The target is a bacterial HTH DeoR-type domain-containing protein: MKRSNEEIRQRREEILHYLLENGKTEIKKLSQYFQVSEMTIRRDCAKLAEMGQITQSFGIVECYQEVEGQKNDPLEQIKLALAKESARHVKNGDTLFINTSSTATASLQFLKDTSIILMTNNLAVAKIEHHPDSSIILSGGEIRYSKQALTGDIAVDSFAHARSDISIIGCDGVDLTTGITTSVFHEAKINSKIIENSSTLIVVCDYRKIGHQANFTIGKIEDIDILITDSYADEKVLTALEKMGIQIIQVQV

The starting design is a 66-residue minibinder: SLEELIDMMMVLGRKAQAFNIQLERVEADGNPSAEMINIAIKNGEYYKMALEDVIREAKEVKKELQ

The predicted pose of the binder on its target:
Amino acid sequence: MKRSNEEIRQRREEILHYLLENGKTEIKKLSQYFQVSEMTIRRDCAKLAEMGQITQSFGIVECYQEVEGQKNDPLEQIKLALAKESARHVKNGDTLFINTSSTATASLQFLKDTSIILMTNNLAVAKIEHHPDSSIILSGGEIRYSKQALTGDIAVDSFAHARSDISIIGCDGVDLTTGITTSVFHEAKINSKIIENSSTLIVVCDYRKIGHQANFTIGKIEDIDILITDSYADEKVLTALEKMGIQIIQVQV
Amino acid sequence: SLEELIDMMMVLGRKAQAFNIQLERVEADGNPSAEMINIAIKNGEYYKMALEDVIREAKEVKKELQ
């Protein structure tokens, strides 16, 4: 007997609720709990993952959601804290630029109640819930699947004719001598254009990036209005940056 | 030295801000988790330590002025 679409949708909602209450769960355990085949569970989880509601790796599934305070991945907790703080600076009606940084992109999880005009070269934003009145503009350009990014001259040109009220970007280094740097050659020009056309620039960087020099310069230290980092960042470097007029916000974790 | 004192005052300012941010999060939640409270406690301890450093260095600067 075929299951109705409503019965399939209801089971998928129940899987989501189970994961919210139980955390990371094996497909085998879900199959046992719901009394359906593992193949049926895999199909349900594949659909939920396509919709951006869960993540799946090696037969283990869990809800995709804000996970403040989890200790299984301390670096991911830091990134979420930085993203949450960056989102507090975005107002209704802002034009927001976001680059492909996972930390910067995570800020969107905290902006679902904020109406924005988002412009980005990050393909992953298509799977993120946004305020119903928000406008989402993807740059043009060449798709680089390994980074889920749009790159090349068309992507650069997309930002050349726009200006943000506020931008949230990540990078690979913030250092007094080399400025804002990235290790990703193909994104360097795009990030430079985003920085150039930002009215307020927020840089989100965990402690590893503070005082670090990566290969390609994308901006000057003076281009940073607000730097958001964590409690593990080098205090001497932060003090020197603050003396240059940068607002430093340190989130403790 | 006076320069060291100024640097420590800047660190104190950042720790005070981190504490205030976490207190605002606790207040806005209305039903905060034990972890949110633990973060507030930790931020308060860092703030206290930074204040103690400033006071200690201010006393050293005062001695150098005499």

The site lies mainly near the target's C-terminus. On the binder's first helix, Asp7, Met10, Val11, Arg14 and Lys15 meet a target helix bearing Glu235, Thr239, Glu242 and Lys243, while Arg25 reaches target Glu85. On the second helix, Lys42 and Tyr46 meet target Val253 and Gln252. All structures and binding effects here are computed, not measured. Each candidate is made from the baseline, the best design so far, and compared with it.

Problem: Would the Arg14→Tyr candidate outcompete the starting design for the target?

Solution: No, it is predicted to lose by a wide margin. Binder Arg14 forms salt bridges with target Glu235 and Glu242, hydrogen-bonds to Thr239 and the Glu235 backbone, and lies against Leu238 and Ile248. Tyrosine yields no reliable pose, plausibly because a neutral ring cannot sustain that network.

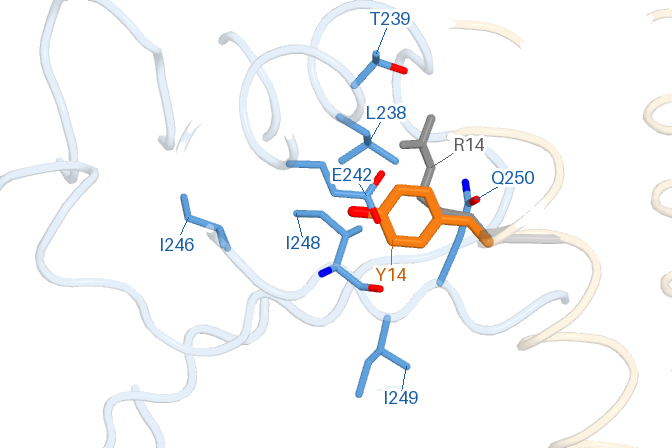
Arg14→Tyr, with the old side chain gray, the new one orange, and target residues including Leu238, Thr239 and Glu242 blue. Here and below, any dashes link polar atoms that lie close in one sampled model; a bond that most other predictions lack is treated as absent in the text.

Problem: Would Gln17→Met be preferred over the baseline for engaging the target?

Solution: No, the baseline is predicted to bind far better. Gln17, on the binder's first helix, only grazes the target strand from Gln247 to Ile249, yet with methionine the binder's placement becomes uncertain. Such light contacts do not explain the loss.

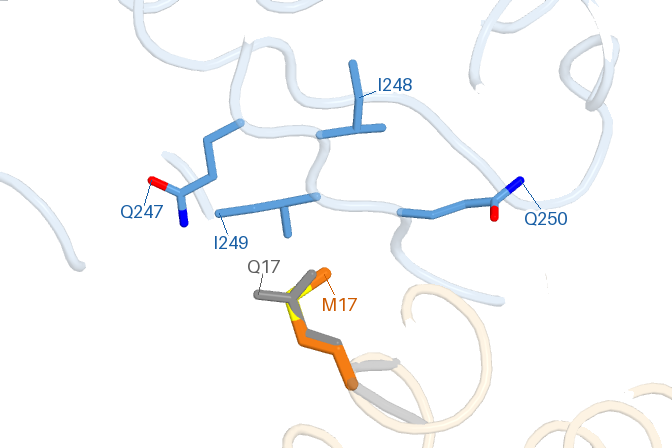
Gln17→Met beside target Gln247, Ile248, Ile249 and Gln250.

Problem: Does Arg14→Lys hurt or help binding?

Solution: It hurts badly in the prediction, leaving no dependable pose. Lysine keeps the positive charge, so charge alone seems insufficient. Arginine's broad guanidinium group can donate hydrogen bonds in several directions, probably letting it hold both target glutamates and Thr239 at once.

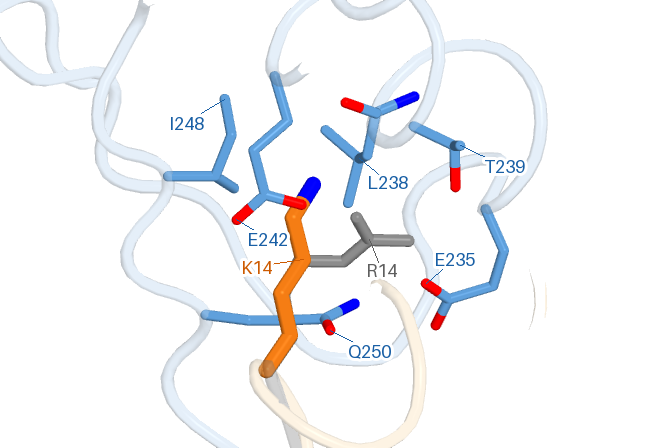
Arg14→Lys with target Glu235, Thr239 and Glu242.

Problem: Does Arg14→Leu retain, exceed or fall short of the baseline's binding?

Solution: Its computed binding falls far short, and no convincing complex emerges. Leucine could in principle suit target Leu238 and Ile248, but it offers nothing to arginine's acidic partners.

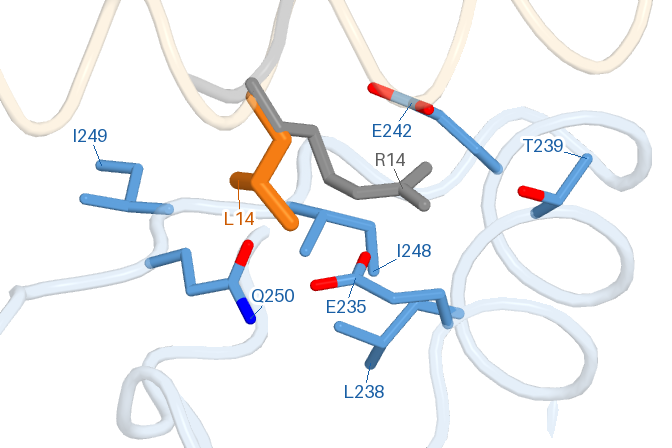
Arg14→Leu with target Glu235, Leu238, Glu242 and Ile248.

Problem: Would Ile39→Ser outcompete the baseline?

Solution: No, it is expected to lose heavily. Ile39, on the binder's second helix, just brushes target Gln252, and the serine candidate cannot be placed reliably. That contact explains little, though a small polar residue might weaken the helix or its packing.

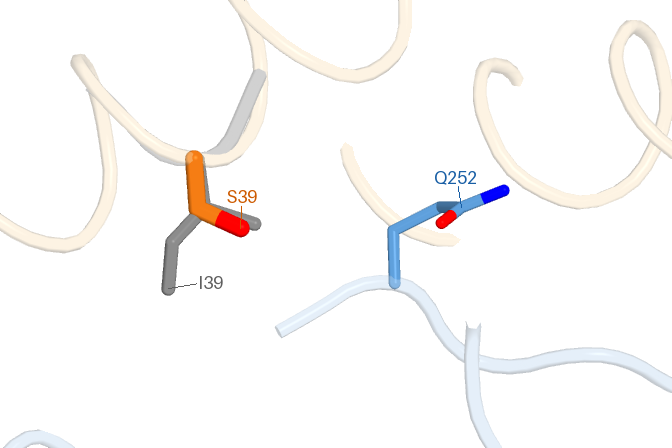
Ile39→Ser beside target Gln252.

Problem: Would Arg25→Tyr be preferred over the baseline?

Solution: Yes, it is predicted to bind far better, and it becomes the baseline. Binder Arg25 forms a salt bridge with target Glu85, whereas tyrosine hydrogen-bonds to that glutamate and rests against Lys84 and Arg88. A neutral ring probably suits these long, positive side chains better than another positive charge does. Elsewhere, binder Gln17 settles against target Ile249 and binder Ile21 against Glu85, while binder Lys15 loses its hydrogen bond to Gln250.

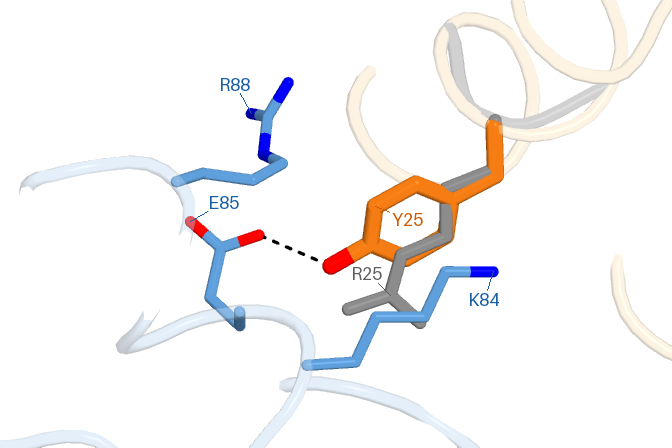
Arg25→Tyr with target Lys84, Glu85 and Arg88.

Problem: With Tyr25 in place, does Gln17→Leu hurt or help?

Solution: It sharply hurts modelled binding. Binder Gln17 now lies against target Ile249, a seemingly natural partner for leucine, yet the candidate finds no settled pose. Since methionine also fares poorly, glutamine's polar amide may matter in a way the contacts do not show.

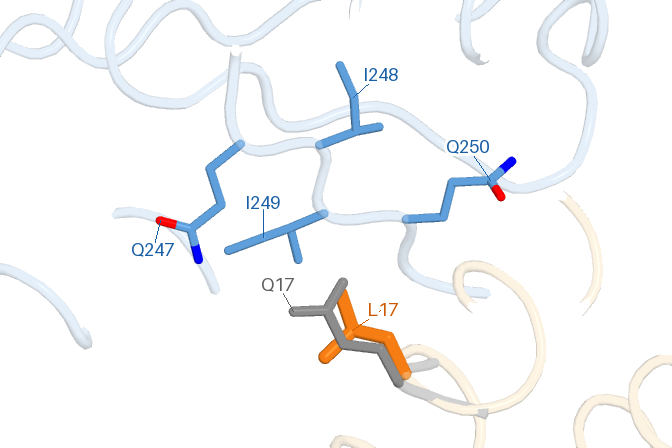
Gln17→Leu beside target Gln247 through Gln250.

Problem: Does Glu24→Tyr retain, exceed or fall short of the baseline's binding?

Solution: It is predicted to fall far short. Glu24, on the binder's first helix, forms a salt bridge with target Arg88. Tyrosine removes the negative charge, which may be why no trustworthy pose remains.

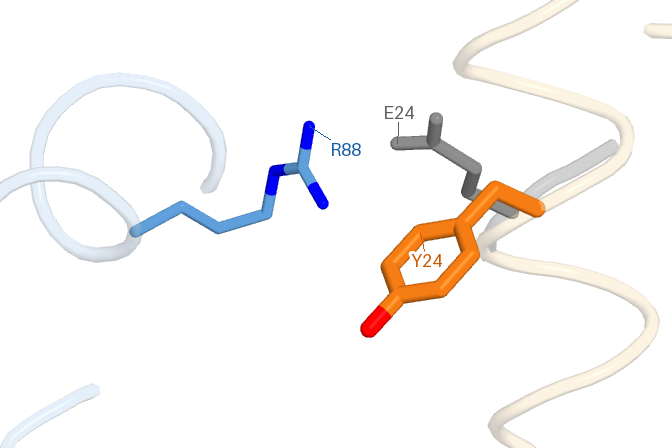
Glu24→Tyr beside target Arg88.

Problem: Would Asp7→Glu outcompete the baseline?

Solution: Plausibly not; they look evenly matched in the prediction, and Asp7 stays. Either acid touches target Thr239 and forms a salt bridge with Lys243. The longer glutamate also leans on Lys243, with no evident benefit.

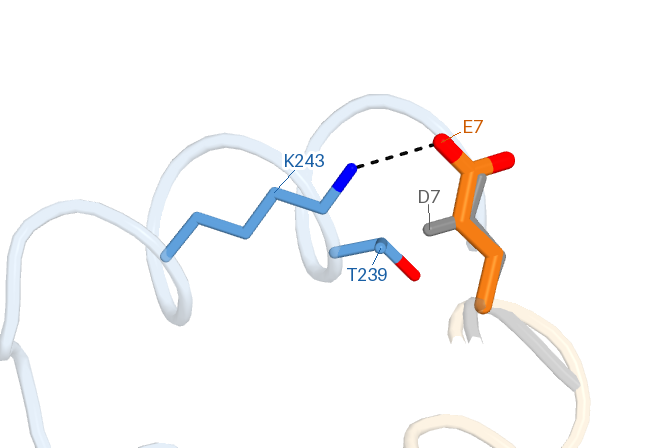
Asp7→Glu with target Thr239 and Lys243.

Problem: Would Val11→Arg be preferred for engaging the target?

Solution: No, the baseline's computed binding is far better. Binder Val11 sits against target Glu235. Arginine might seem a good partner for that acid, but it gives no credible pose. It may crowd binder Arg14 and Lys15, which already pair with Glu235.

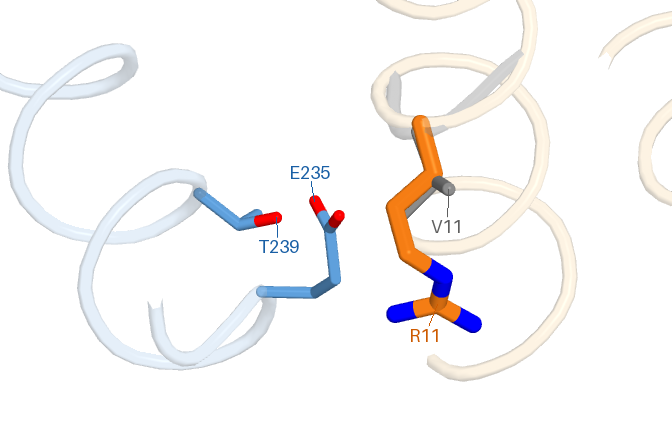
Val11→Arg with target Glu235 and Thr239.

Problem: Does Arg14→Ile hurt or help the present baseline?

Solution: It is expected to hurt greatly, and the binder's position is left unresolved. Like leucine, isoleucine cannot reproduce the salt bridges to target Glu235 and Glu242. Binder Tyr25 apparently cannot compensate for losing them.

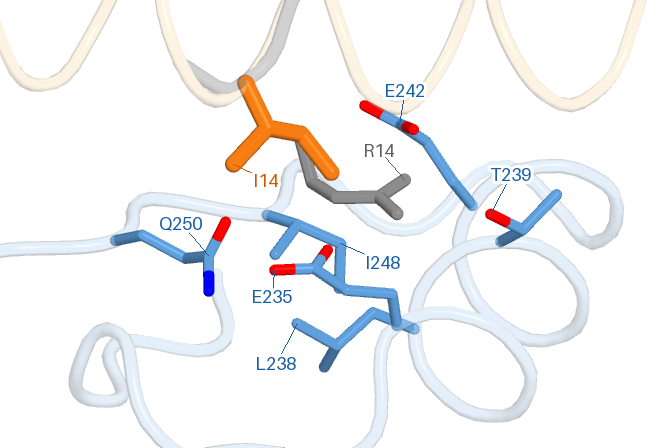
Arg14→Ile with target Glu235, Leu238 and Glu242.

Problem: Does a candidate with both Met8→Leu and Glu45→Asn retain, exceed or fall short of the baseline's binding?

Solution: It exceeds it in the prediction, and both replacements carry forward. Position 8, on the first helix, has no steady target contact with either side chain. Neither does Glu45 on the second, but Asn45 nestles against target Met51 and hydrogen-bonds to its backbone. Binder Lys15 regains its hydrogen bond to target Gln250, binder Asn38 gains one to Glu66, and binder Tyr46 meets Ser231, while binder Gln17 loses its packing against Ile249. The new amide is a tempting explanation, but neither replacement is tested alone, so the credit belongs to the pair.

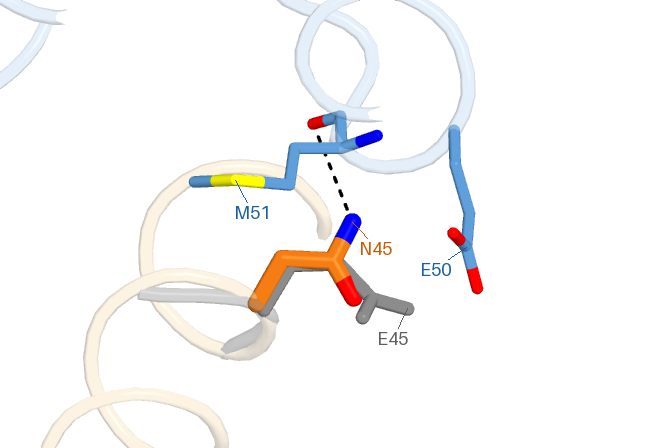
Glu45→Asn with target Glu50 and Met51.

Problem: Would Asn43→Ala outcompete this baseline?

Solution: Yes, it is predicted to bind better, and it becomes the baseline. At this second-helix position, both side chains touch target Gln252. With alanine, binder Gln22 also reaches Gln252 and binder Gln17 returns to Ile249, while binder Tyr46 leaves Ser231. The smaller, helix-favoring residue may let the two helices fit more snugly around Gln252.

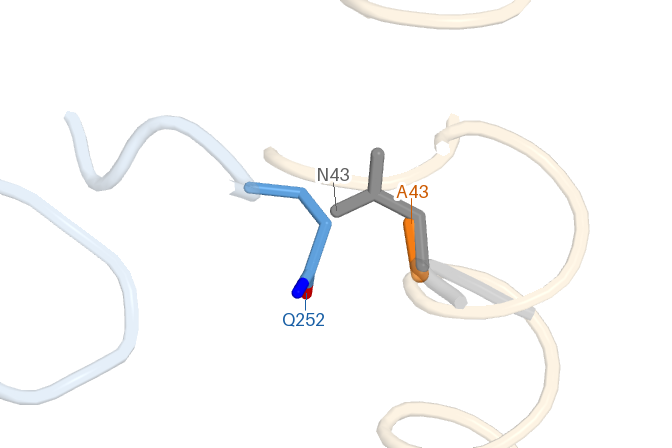
Asn43→Ala beside target Gln252.

Problem: Would Ala18→Leu be preferred over the baseline?

Solution: No, the baseline is modelled to bind far better. Ala18, on the binder's first helix, makes only glancing contact with target Gln250 and Gln252. With leucine the binder adopts a different pose, setting that side chain against target Pro74, Leu75, Tyr207 and Tyr232. The original arrangement probably has no room for it.

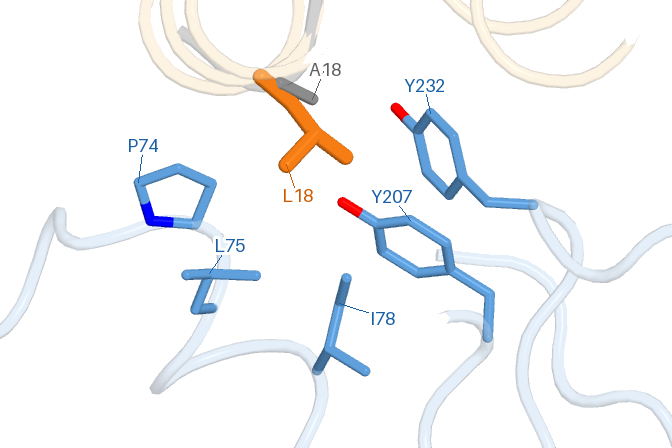
Ala18→Leu with target Pro74, Leu75, Tyr207 and Tyr232.

Problem: Does Ala34→Gly hurt or help?

Solution: Neither; predicted binding is about the same, and Ala34 stays. This second-helix alanine scarcely reaches target Glu66, and glycine makes no lasting contact, so the methyl group seems to contribute little.

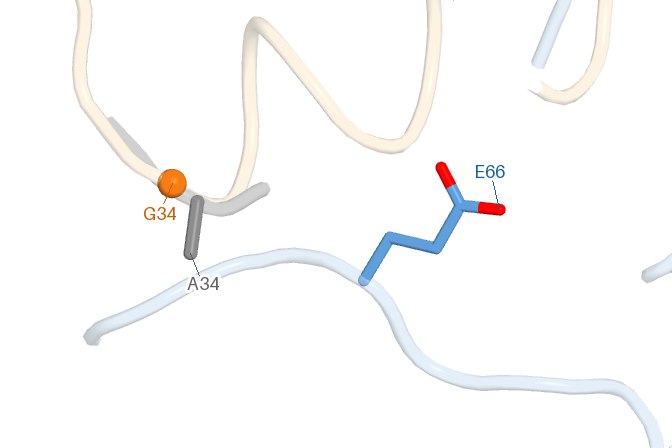
Ala34→Gly beside target Glu66.

Problem: Does Glu24→Trp retain, exceed or fall short of the baseline's binding?

Solution: Its computed binding falls far short, with no well-defined pose. Tryptophan, like tyrosine, gives up the salt bridge to target Arg88. Aromatic rings can stack on arginine, but neither appears to substitute for the acid here.

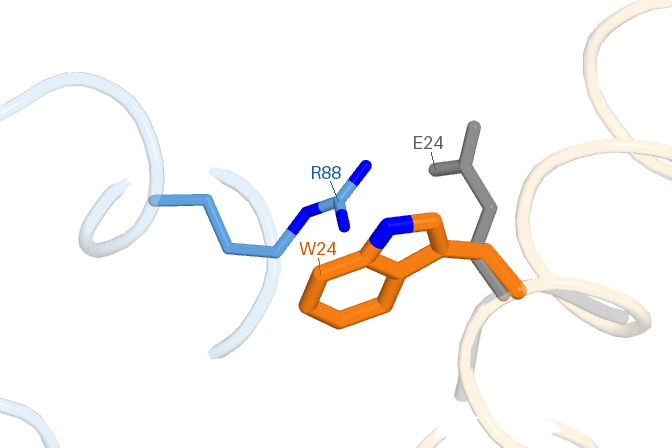
Glu24→Trp beside target Arg88.

The best design overall carries Met8→Leu, Arg25→Tyr, Asn43→Ala and Glu45→Asn, and is predicted to bind far better than the start: SLEELIDLMMVLGRKAQAFNIQLEYVEADGNPSAEMINIAIKAGNYYKMALEDVIREAKEVKKELQ

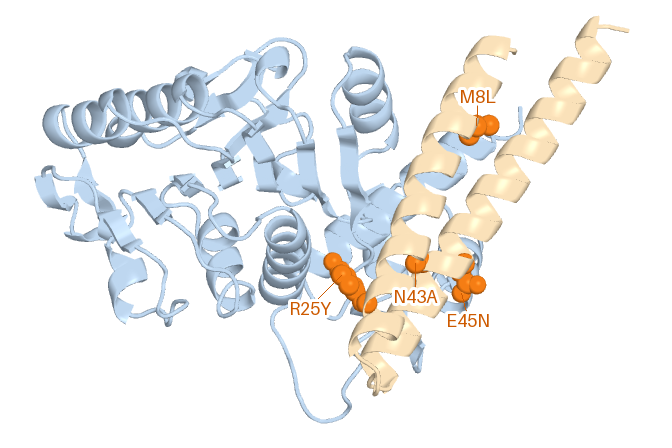
The final complex, with the target pale blue, the binder pale orange, and side chains that differ from the start as orange spheres.

What, then, does this target want from a binder? On the first helix, the predictions favor arginine at 14 to bridge target Glu235 and Glu242, glutamate at 24 for Arg88, and tyrosine at 25 against Lys84, Glu85 and Arg88. They also favor keeping a compact valine at 11, a polar glutamine at 17 and a small alanine at 18, while either acid at 7 serves target Lys243.

On the second helix, they favor isoleucine at 39 and alanine at 43, which join binder Lys42 and Tyr46 around target Gln252. Binder Leu8 and Asn45 are favored as a pair, although neither is among the final design's steady contacts.

The predictions argue against replacing Arg14, even with lysine, or trading Glu24 for an aromatic ring. They likewise disfavor a long positive side chain at 11, hydrophobic replacements at 17, added bulk at 18 and a small polar residue at 39.